# Designing a minibinder for an LprI-like protein

The starting design is a 63-residue, three-helix minibinder that sits against its target through its first two helices. The target is a lysozyme inhibitor LprI-like N-terminal domain-containing protein from Candidatus Accumulibacter, possibly just one domain of it.

Target sequence: MIGINGNALAPMVALIAICWLGIQENAWAANQDCTQAVSSAEMLTCANQRYEAADAELNRIYQQLASQLPQQRRGQLKAAQKAWIVFRDQNAAFVAGAAEGGTQYPILQVSELAEMTEQRTQQLQAHIQ

Starting binder: ETERERQVFQGLRALIQEARESGLEAAAEQLWRGFFRELRRTADSAQALETMIQAYAEYRRSQ

The predicted pose of the binder on its target:
């Protein structure tokens, strides 16, 4: 039976605010403009900065993991990464489609790219010795 | 953007500023990330902000 204190049943909000705050890099904190953003153009700039930082970190982690793997395993990693890139782009476009035609569309698209890229880095990091 | 969207973004800025002024820098980052996650889920910026206000209030109570 699930208790009244269902912290495990409110995962999105509680996890956002509390549990894994140290996992994220300082990408948003490295740009002071993002704490002051109040327009769609400023929000898009911030989303792009987050994505660029996430992409750079993923590339670094990918190369580090690849350097530890024998050739066959590097080939498997490369094939997985190529498939993931296709999925990333299509998923981000799907997610952003909820705001099609508005100024929020590119913001949603890029923020999804950033989050997926950060998650992919965590997935690859789990395999690094 | 609409005036309503601008007001929502201003509200998010105020919430993040309050977290930073309280020394809760990691929470401030999660408010930023969480707002866009909720905005992507619902495409409703006012609802996304309200969700983040509630999440922050719960977080503060657990501190």
């Amino acid at each position: 039976m699930i208790g009244i204190n269902g912290n495990a049943l409110a995962p999105m909000v509680a996890l956002i605010a509390i549990c894994w705050l140290g996992i994220q890099e300082n990408a948003w904190a490295a740009n002071q403009d993002c704490t002051q953003a109040v327009s769609s153009a400023e929000m898009l700039t911030c989303a792009n900065q987050r994505y660029e930082a996430a992409d750079a970190e993923l590339n670094r982690i990918y190369q580090q993991l690849a350097s530890q793997l024998p050739q066959q395993r590097r080939g498997q990693l490369k094939a997985a990464q190529k498939a993931w890139i296709v999925f990333r782009d299509q998923n981000a476009a799907f997610v952003a489609g909820a705001a099609e035609g508005g100024t929020q569309y590119p913001i949603l698209q890029v923020s999804e790219l950033a989050e997926m890229t950060e998650q992919r880095t965590q997935q690859l990091q789990a395999h690094i010795q | 953007e609409t005036e309503r969207e601008r007001q929502v973004f201003q509200g998010l800025r105020a919430l993040i500023q309050e977290a930073r002024e309280s020394g809760l820098e990691a929470a401030a980052e999660q408010l930023w990330r969480g707002f866009f996650r909720e905005l992507r889920r619902t495409a409703d910026s006012a609802q996304a902000l309200e969700t983040m206000i509630q999440a922050y209030a719960e977080y503060r109570r657990s501190q």

Binder helix 1 runs past target Thr35 to Met43, while helix 2 stretches from target Trp28 to the helix bearing Leu108 and Glu115.

Every structure and binding verdict here comes from computation, with no experiment behind it. Each mutant is built from and compared with the incumbent, the best design so far. Substitutions always refer to the binder.

## Mutant 1

Problem: Binder Gln10 touches target Val38, Phe36 lies against target Met43 and Ile107, and Leu39 meets target Leu108. Ala27 has no steady partner. What do Q10E, A27V, F36L and L39W do together?

Solution: Predicted affinity is much higher, and this mutant becomes the incumbent. Trp39 spans target Gln104, Ile107 and Leu108, while Leu36 contacts target Met43 and Ser111. Val27 reaches target Trp20, and Glu10 keeps its predecessor's contact. The large indole beside a smaller leucine may fit this hydrophobic surface better, though no substitution is isolated.

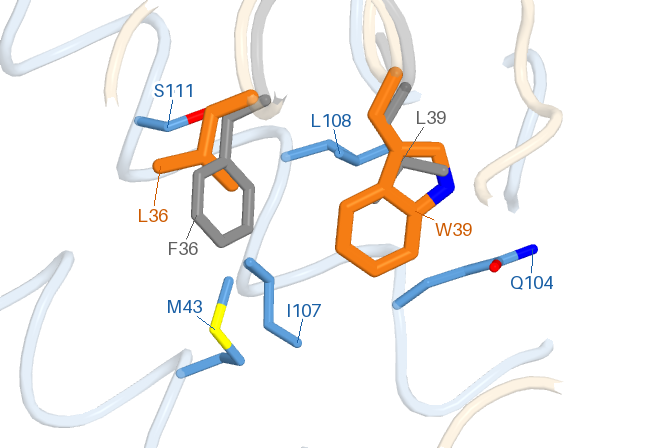
F36L and L39W near target Met43, Gln104, Ile107, Leu108 and Ser111, with old side chains gray, new ones orange and target residues blue. The close-ups each come from a single predicted structure, whose polar contacts are dashed; the text goes by what most predictions agree on, which may be fewer bonds.

## Mutant 2

Problem: Binder Glu1 hydrogen-bonds to the backbone of target Ser40, and Arg33 forms a salt bridge with target Glu118. Phe35 rests on target Met43, and Gln54 grazes target Leu9. How does E1I, R33L, F35Y, Q54E fare?

Solution: Predicted affinity falls sharply, and the binder cannot be placed reliably. Lost polar interactions or a hydroxyl beside methionine could be responsible. The incumbent stays.

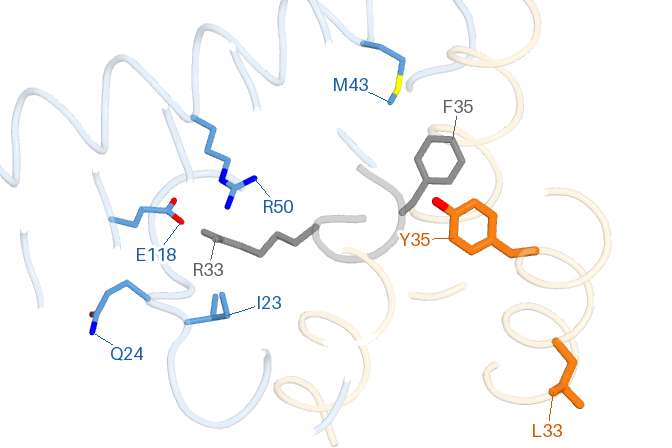
R33L and F35Y, overlaid on the earlier pose, near target Met43, Arg50 and Glu118.

## Mutant 3

Problem: Binder Phe9 nestles against target Val38, Ser39 and Met43, and Glu29 leans on target Trp28. What follows from F9W with E29D?

Solution: The mutant is dropped, with far lower predicted affinity and no dependable pose. Tryptophan may be too bulky here, or aspartate too short to reach its partner.

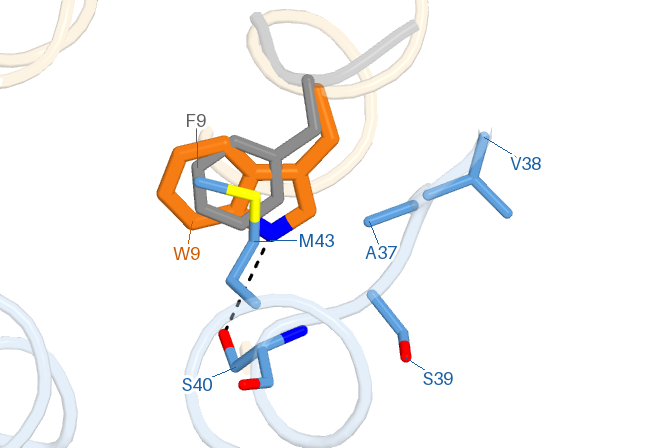
F9W beside target Val38, Ser39 and Met43.

## Mutant 4

Problem: Binder Arg37 pairs with target Glu115. Binder Arg40 bridges to target Glu112 and Glu115, hydrogen-bonds to Ser111 and touches Val95 and Leu108, though it also lies near positive Arg50. What happens with R37D and R40M?

Solution: The incumbent holds, as predicted affinity is much lower and the placement uncertain. The substitutions remove positive charge and add negative charge opposite an acidic patch, probably trading attraction for repulsion.

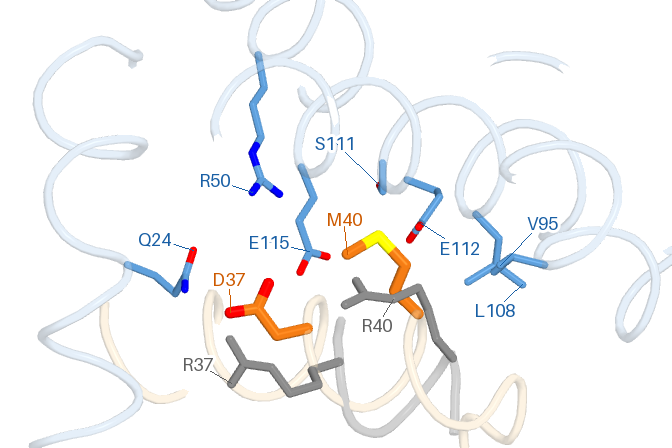
R37D and R40M near target Ser111, Glu112 and Glu115.

## Mutant 5

Problem: Binder Gln17 brushes target Thr35 and Gln36, and Val27 contacts target Trp20. Do Q17L and V27A change anything?

Solution: Predicted affinity is essentially unchanged, so the incumbent remains. Neither new residue has a lasting target contact, although binder Arg13 gains a hydrogen bond to target Gln36. Val27 therefore seems a minor part of the earlier gain.

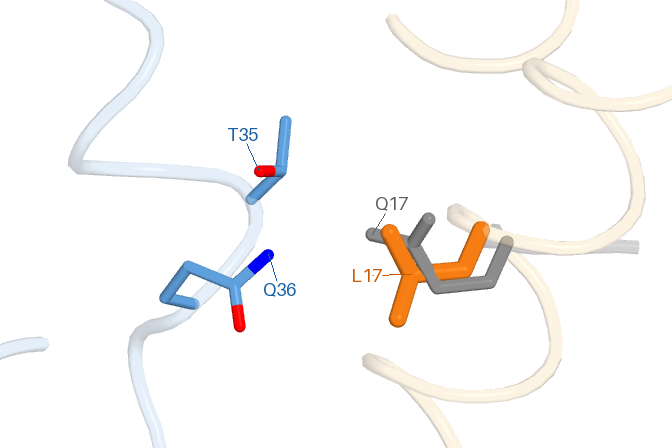
Q17L beside target Thr35 and Gln36.

## Mutant 6

Problem: Binder Glu25 has no regular partner, while Trp39 covers target Gln104, Ile107 and Leu108. What is the effect of E25P plus W39L?

Solution: Much lower predicted affinity rules this mutant out, and no trustworthy pose emerges. Leucine offers less packing surface, and proline may also disturb helix 2.

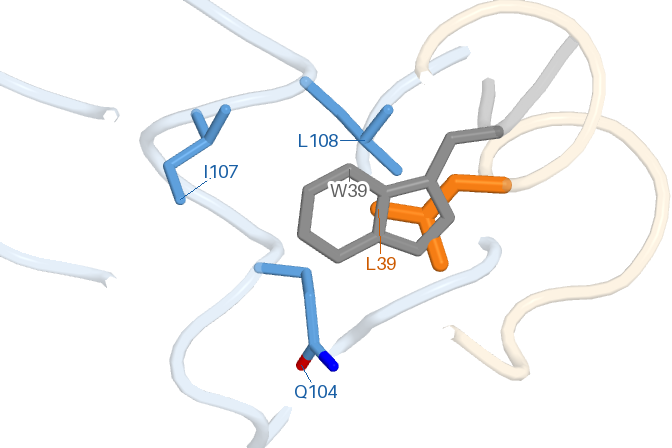
W39L facing target Gln104, Ile107 and Leu108.

## Mutant 7

Problem: Binder Arg13 lies along target Gln36 and Val38, Val27 meets target Trp20, Arg33 pairs with target Glu118, and Ala55 skims target Met12. How do R13Q, V27I, R33P and A55L perform?

Solution: Predicted affinity drops steeply, leaving the pose unresolved and the incumbent in place. Pro33 is a natural suspect, since proline breaks backbone hydrogen bonding in mid-helix and cannot form the salt bridge, but the others may contribute.

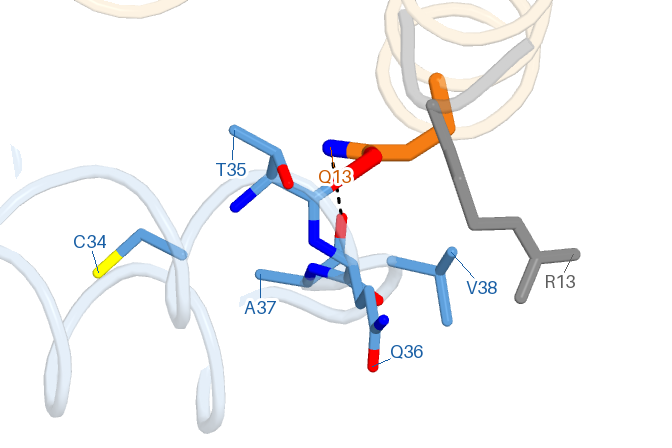
R13Q near target Gln36 and Val38.

## Mutant 8

Problem: Binder Phe9 contacts target Val38, Ser39 and Met43. Binder Arg33 reaches target Glu118 but also presses against like-charged Arg50. What results from F9L and R33Y?

Solution: Predicted affinity is lower, and the mutant is set aside. Leu9 keeps the same partners. Tyr33 touches target Trp20, Trp28 and Arg50 and hydrogen-bonds to the Trp28 backbone. The pose shifts, pulling binder Trp32 off target Cys46 and Arg50. The new contacts apparently fail to repay the lost salt bridge and packing.

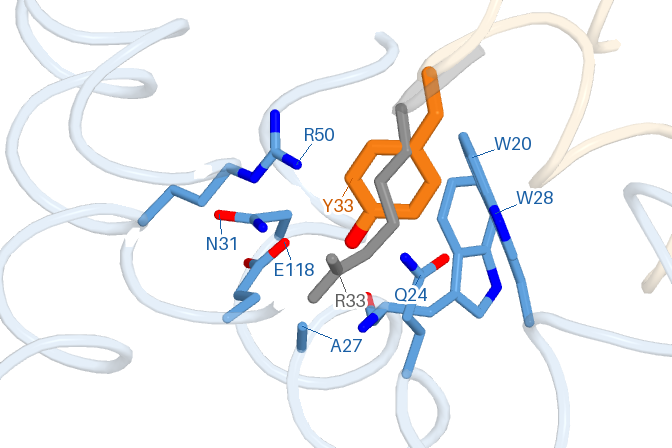
R33Y among target Trp20, Trp28, Arg50 and Glu118.

## Mutant 9

Problem: Binder Glu1 contacts target Ser39 and Ser40, and Arg13 contacts target Gln36 and Val38. Glu38 and Glu58 have no steady partners. Where do E1D, R13A, E38L and E58R lead?

Solution: They give far lower predicted affinity and no credible placement, so none is kept. The shorter side chains at positions 1 and 13 may loosen the hold of helix 1.

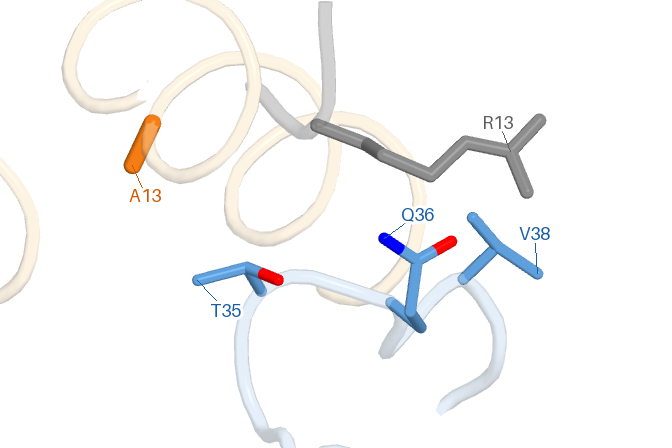
R13A, overlaid on the earlier pose, near target Thr35, Gln36 and Val38.

## Mutant 10

Problem: Binder Ala26 just reaches target Trp20, and Gln30 rests on target Cys19 and Trp20. What do A26G and Q30M bring?

Solution: The incumbent stays, with predicted affinity about level. Gly26 makes no steady contact, and Met30 settles on target Ile18. This edge of the interface appears tolerant.

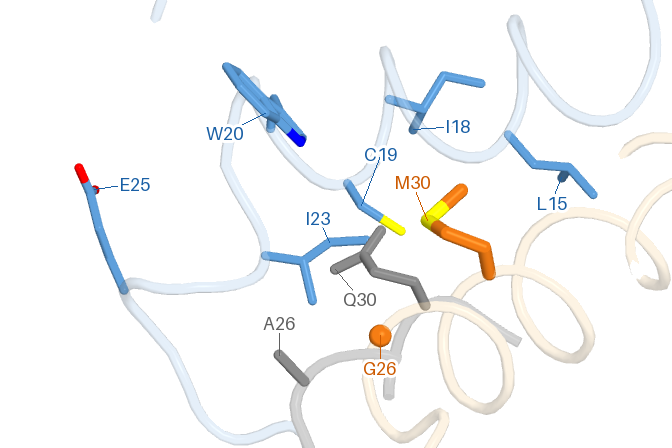
A26G and Q30M near target Ile18, Cys19 and Trp20.

## Mutant 11

Problem: Binder Arg13 touches target Gln36 and Val38, and Val27 touches target Trp20. Phe35 meets target Met43, and Trp39 meets target Gln104, Ile107 and Leu108. How does R13E, V27E, F35Y, W39V compare?

Solution: Predicted affinity is far lower, no pose is convincing, and the mutant is discarded. Valine probably cannot cover the indole's footprint, while the other substitutions alter charge or polarity at packing sites.

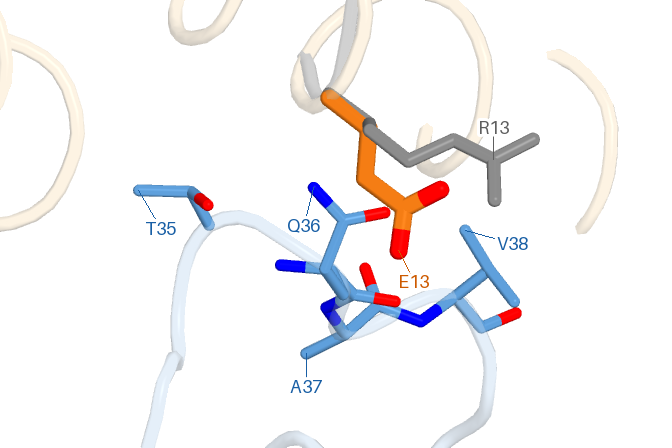
R13E, overlaid on the earlier pose, near target Gln36 and Val38.

## Mutant 12

Problem: Binder Arg4 has no consistent target contact. Binder Arg20 forms a salt bridge with target Asp33 and a hydrogen bond with Thr35. What comes of R4E and R20K?

Solution: Predicted affinity is higher, making this the new incumbent. Glu4 remains unpartnered, and Lys20 only packs against target Thr35, without the polar bonds. These contacts do not explain the gain.

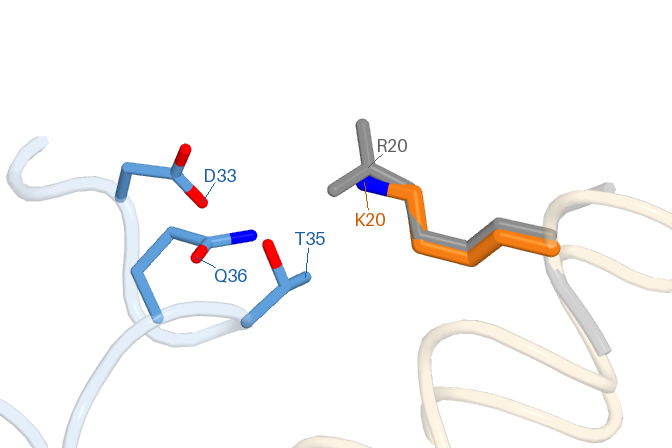
R20K beside target Asp33, Thr35 and Gln36.

## Mutant 13

Problem: Binder Glu10 sits on target Val38, and Trp39 on target Gln104, Ile107 and Leu108. What is the outcome of E10V with W39L?

Solution: A large fall in predicted affinity leaves the incumbent standing. Val10 still touches target Val38, but Leu39 reaches only target Gln104 and Leu108. Losing the Ile107 contact is a plausible cause. Every mutant that shrinks Trp39 fares badly, though always alongside other substitutions.

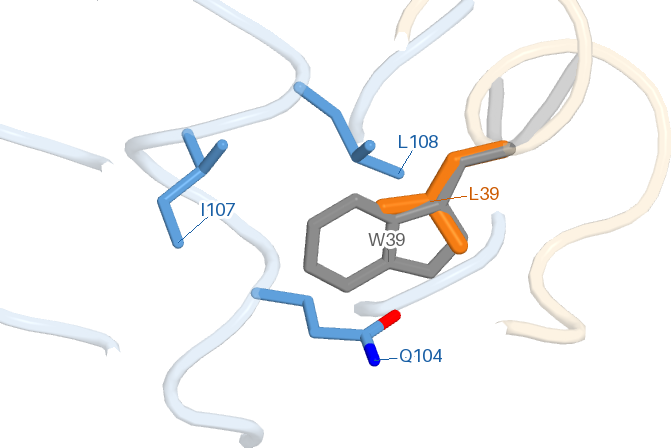
W39L against target Gln104, Ile107 and Leu108.

## Mutant 14

Problem: Binder Ile16 contacts target Thr35, and Ala55 contacts target Met12. What happens with I16S and A55G?

Solution: This mutant takes over as incumbent, with higher predicted affinity. Ser16 still meets target Thr35, and Gly55 grazes target Trp20. Binder Lys20 gains a salt bridge to target Asp33. Binder Trp32 leaves target Arg50 and now packs against Cys34, hydrogen-bonding to its backbone. Smaller side chains may let these neighbours settle more favorably.

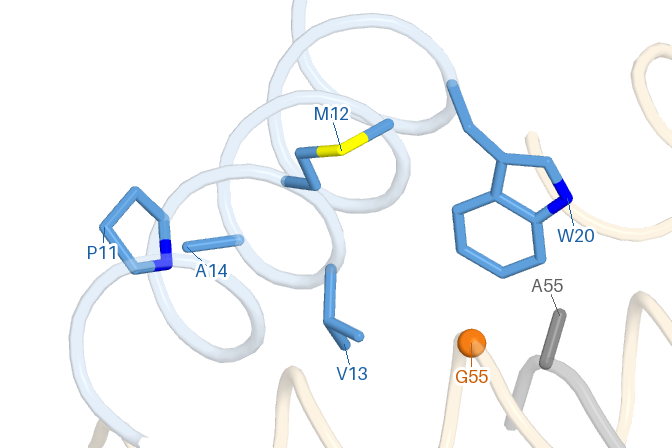
A55G near target Met12, Val13 and Trp20.

## Mutant 15

Problem: Binder Leu31 rests on target Trp20. Binder Trp32 sits among target Trp28, Cys34, Thr35, Met43 and Cys46, with its hydrogen bond to Cys34. How do L31T and W32N fare?

Solution: Predicted affinity is much lower and the binding position is in doubt, so neither is adopted. Small polar residues probably leave this largely hydrophobic site unfilled.

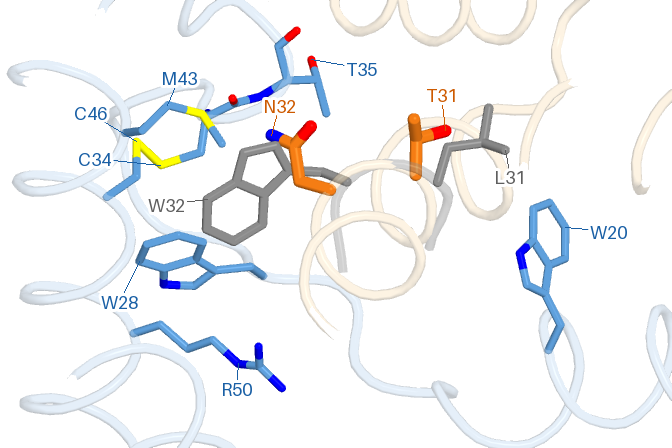
L31T and W32N, overlaid on the earlier pose, near target Trp20, Trp28, Cys34, Met43 and Cys46.

## Mutant 16

Problem: Binder Glu29 touches target Trp28, while Arg40 engages target Val95, Leu108, Ser111, Glu112 and Glu115. What do E29L and R40S do?

Solution: Predicted affinity is lower, and the incumbent is retained. Leu29 merely brushes target Thr35, and Ser40 has only faint contact with target Val95, Leu108 and Glu112. Binder Glu5 also loses its hydrogen bond to target Gln104. Serine's inability to replace the arginine's salt bridges likely contributes.

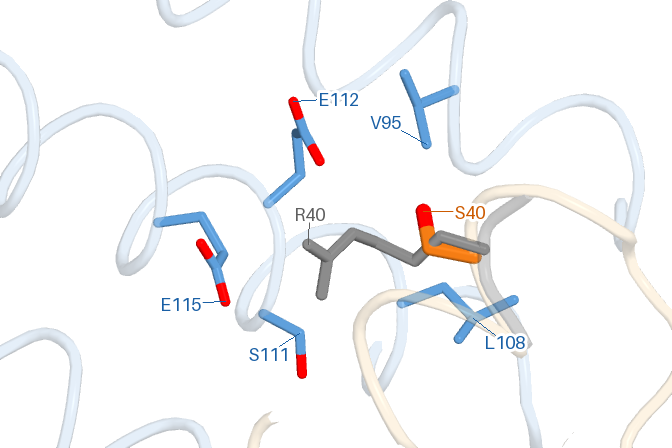
R40S near target Val95, Leu108, Ser111, Glu112 and Glu115.

## The final design

Mutant 14 is the best overall, carrying R4E, Q10E, I16S, R20K, A27V, F36L, L39W and A55G. Its interface is confidently modelled, and its predicted affinity is much higher than the starting design's.

Final binder: ETEEERQVFEGLRALSQEAKESGLEAVAEQLWRGFLREWRRTADSAQALETMIQGYAEYRRSQ

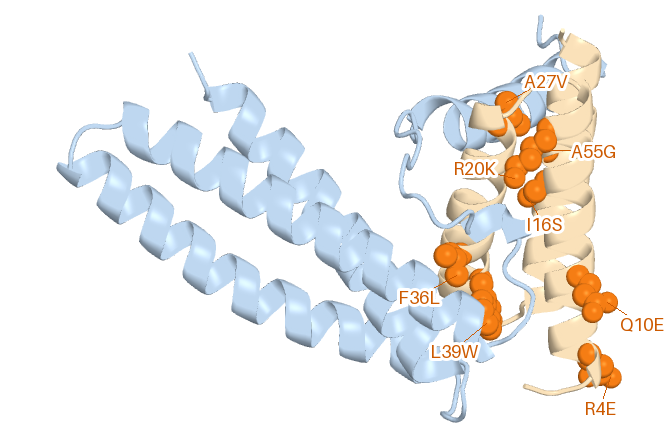
The final complex, with the target pale blue, the binder pale orange and side chains that differ from the start as orange spheres.

## What this target wants

The predictions favor a hydrophobic face on binder helix 2, although grouped substitutions leave each position's share uncertain. Tryptophan suits position 32, between target Trp28, Met43 and Cys46, and position 39, over target Ile107 and Leu108. Binder Leu31 covers target Trp20, while binder Phe35, Leu36 and, from helix 1, Phe9 surround target Met43.

They also favor long, positive side chains at binder positions 33, 37 and 40, facing target Glu112, Glu115 and Glu118. Along helix 1, they support keeping Arg13 against target Gln36 and Val38, and Lys20 near target Asp33. Small residues work together at binder positions 16 and 55, while 17, 26, 27 and 30 appear to allow some variation.

The changes to avoid, on these predictions, are shrinking either tryptophan, making the hydrophobic face more polar, removing positive charge opposite the target's glutamates, and putting proline into helix 2.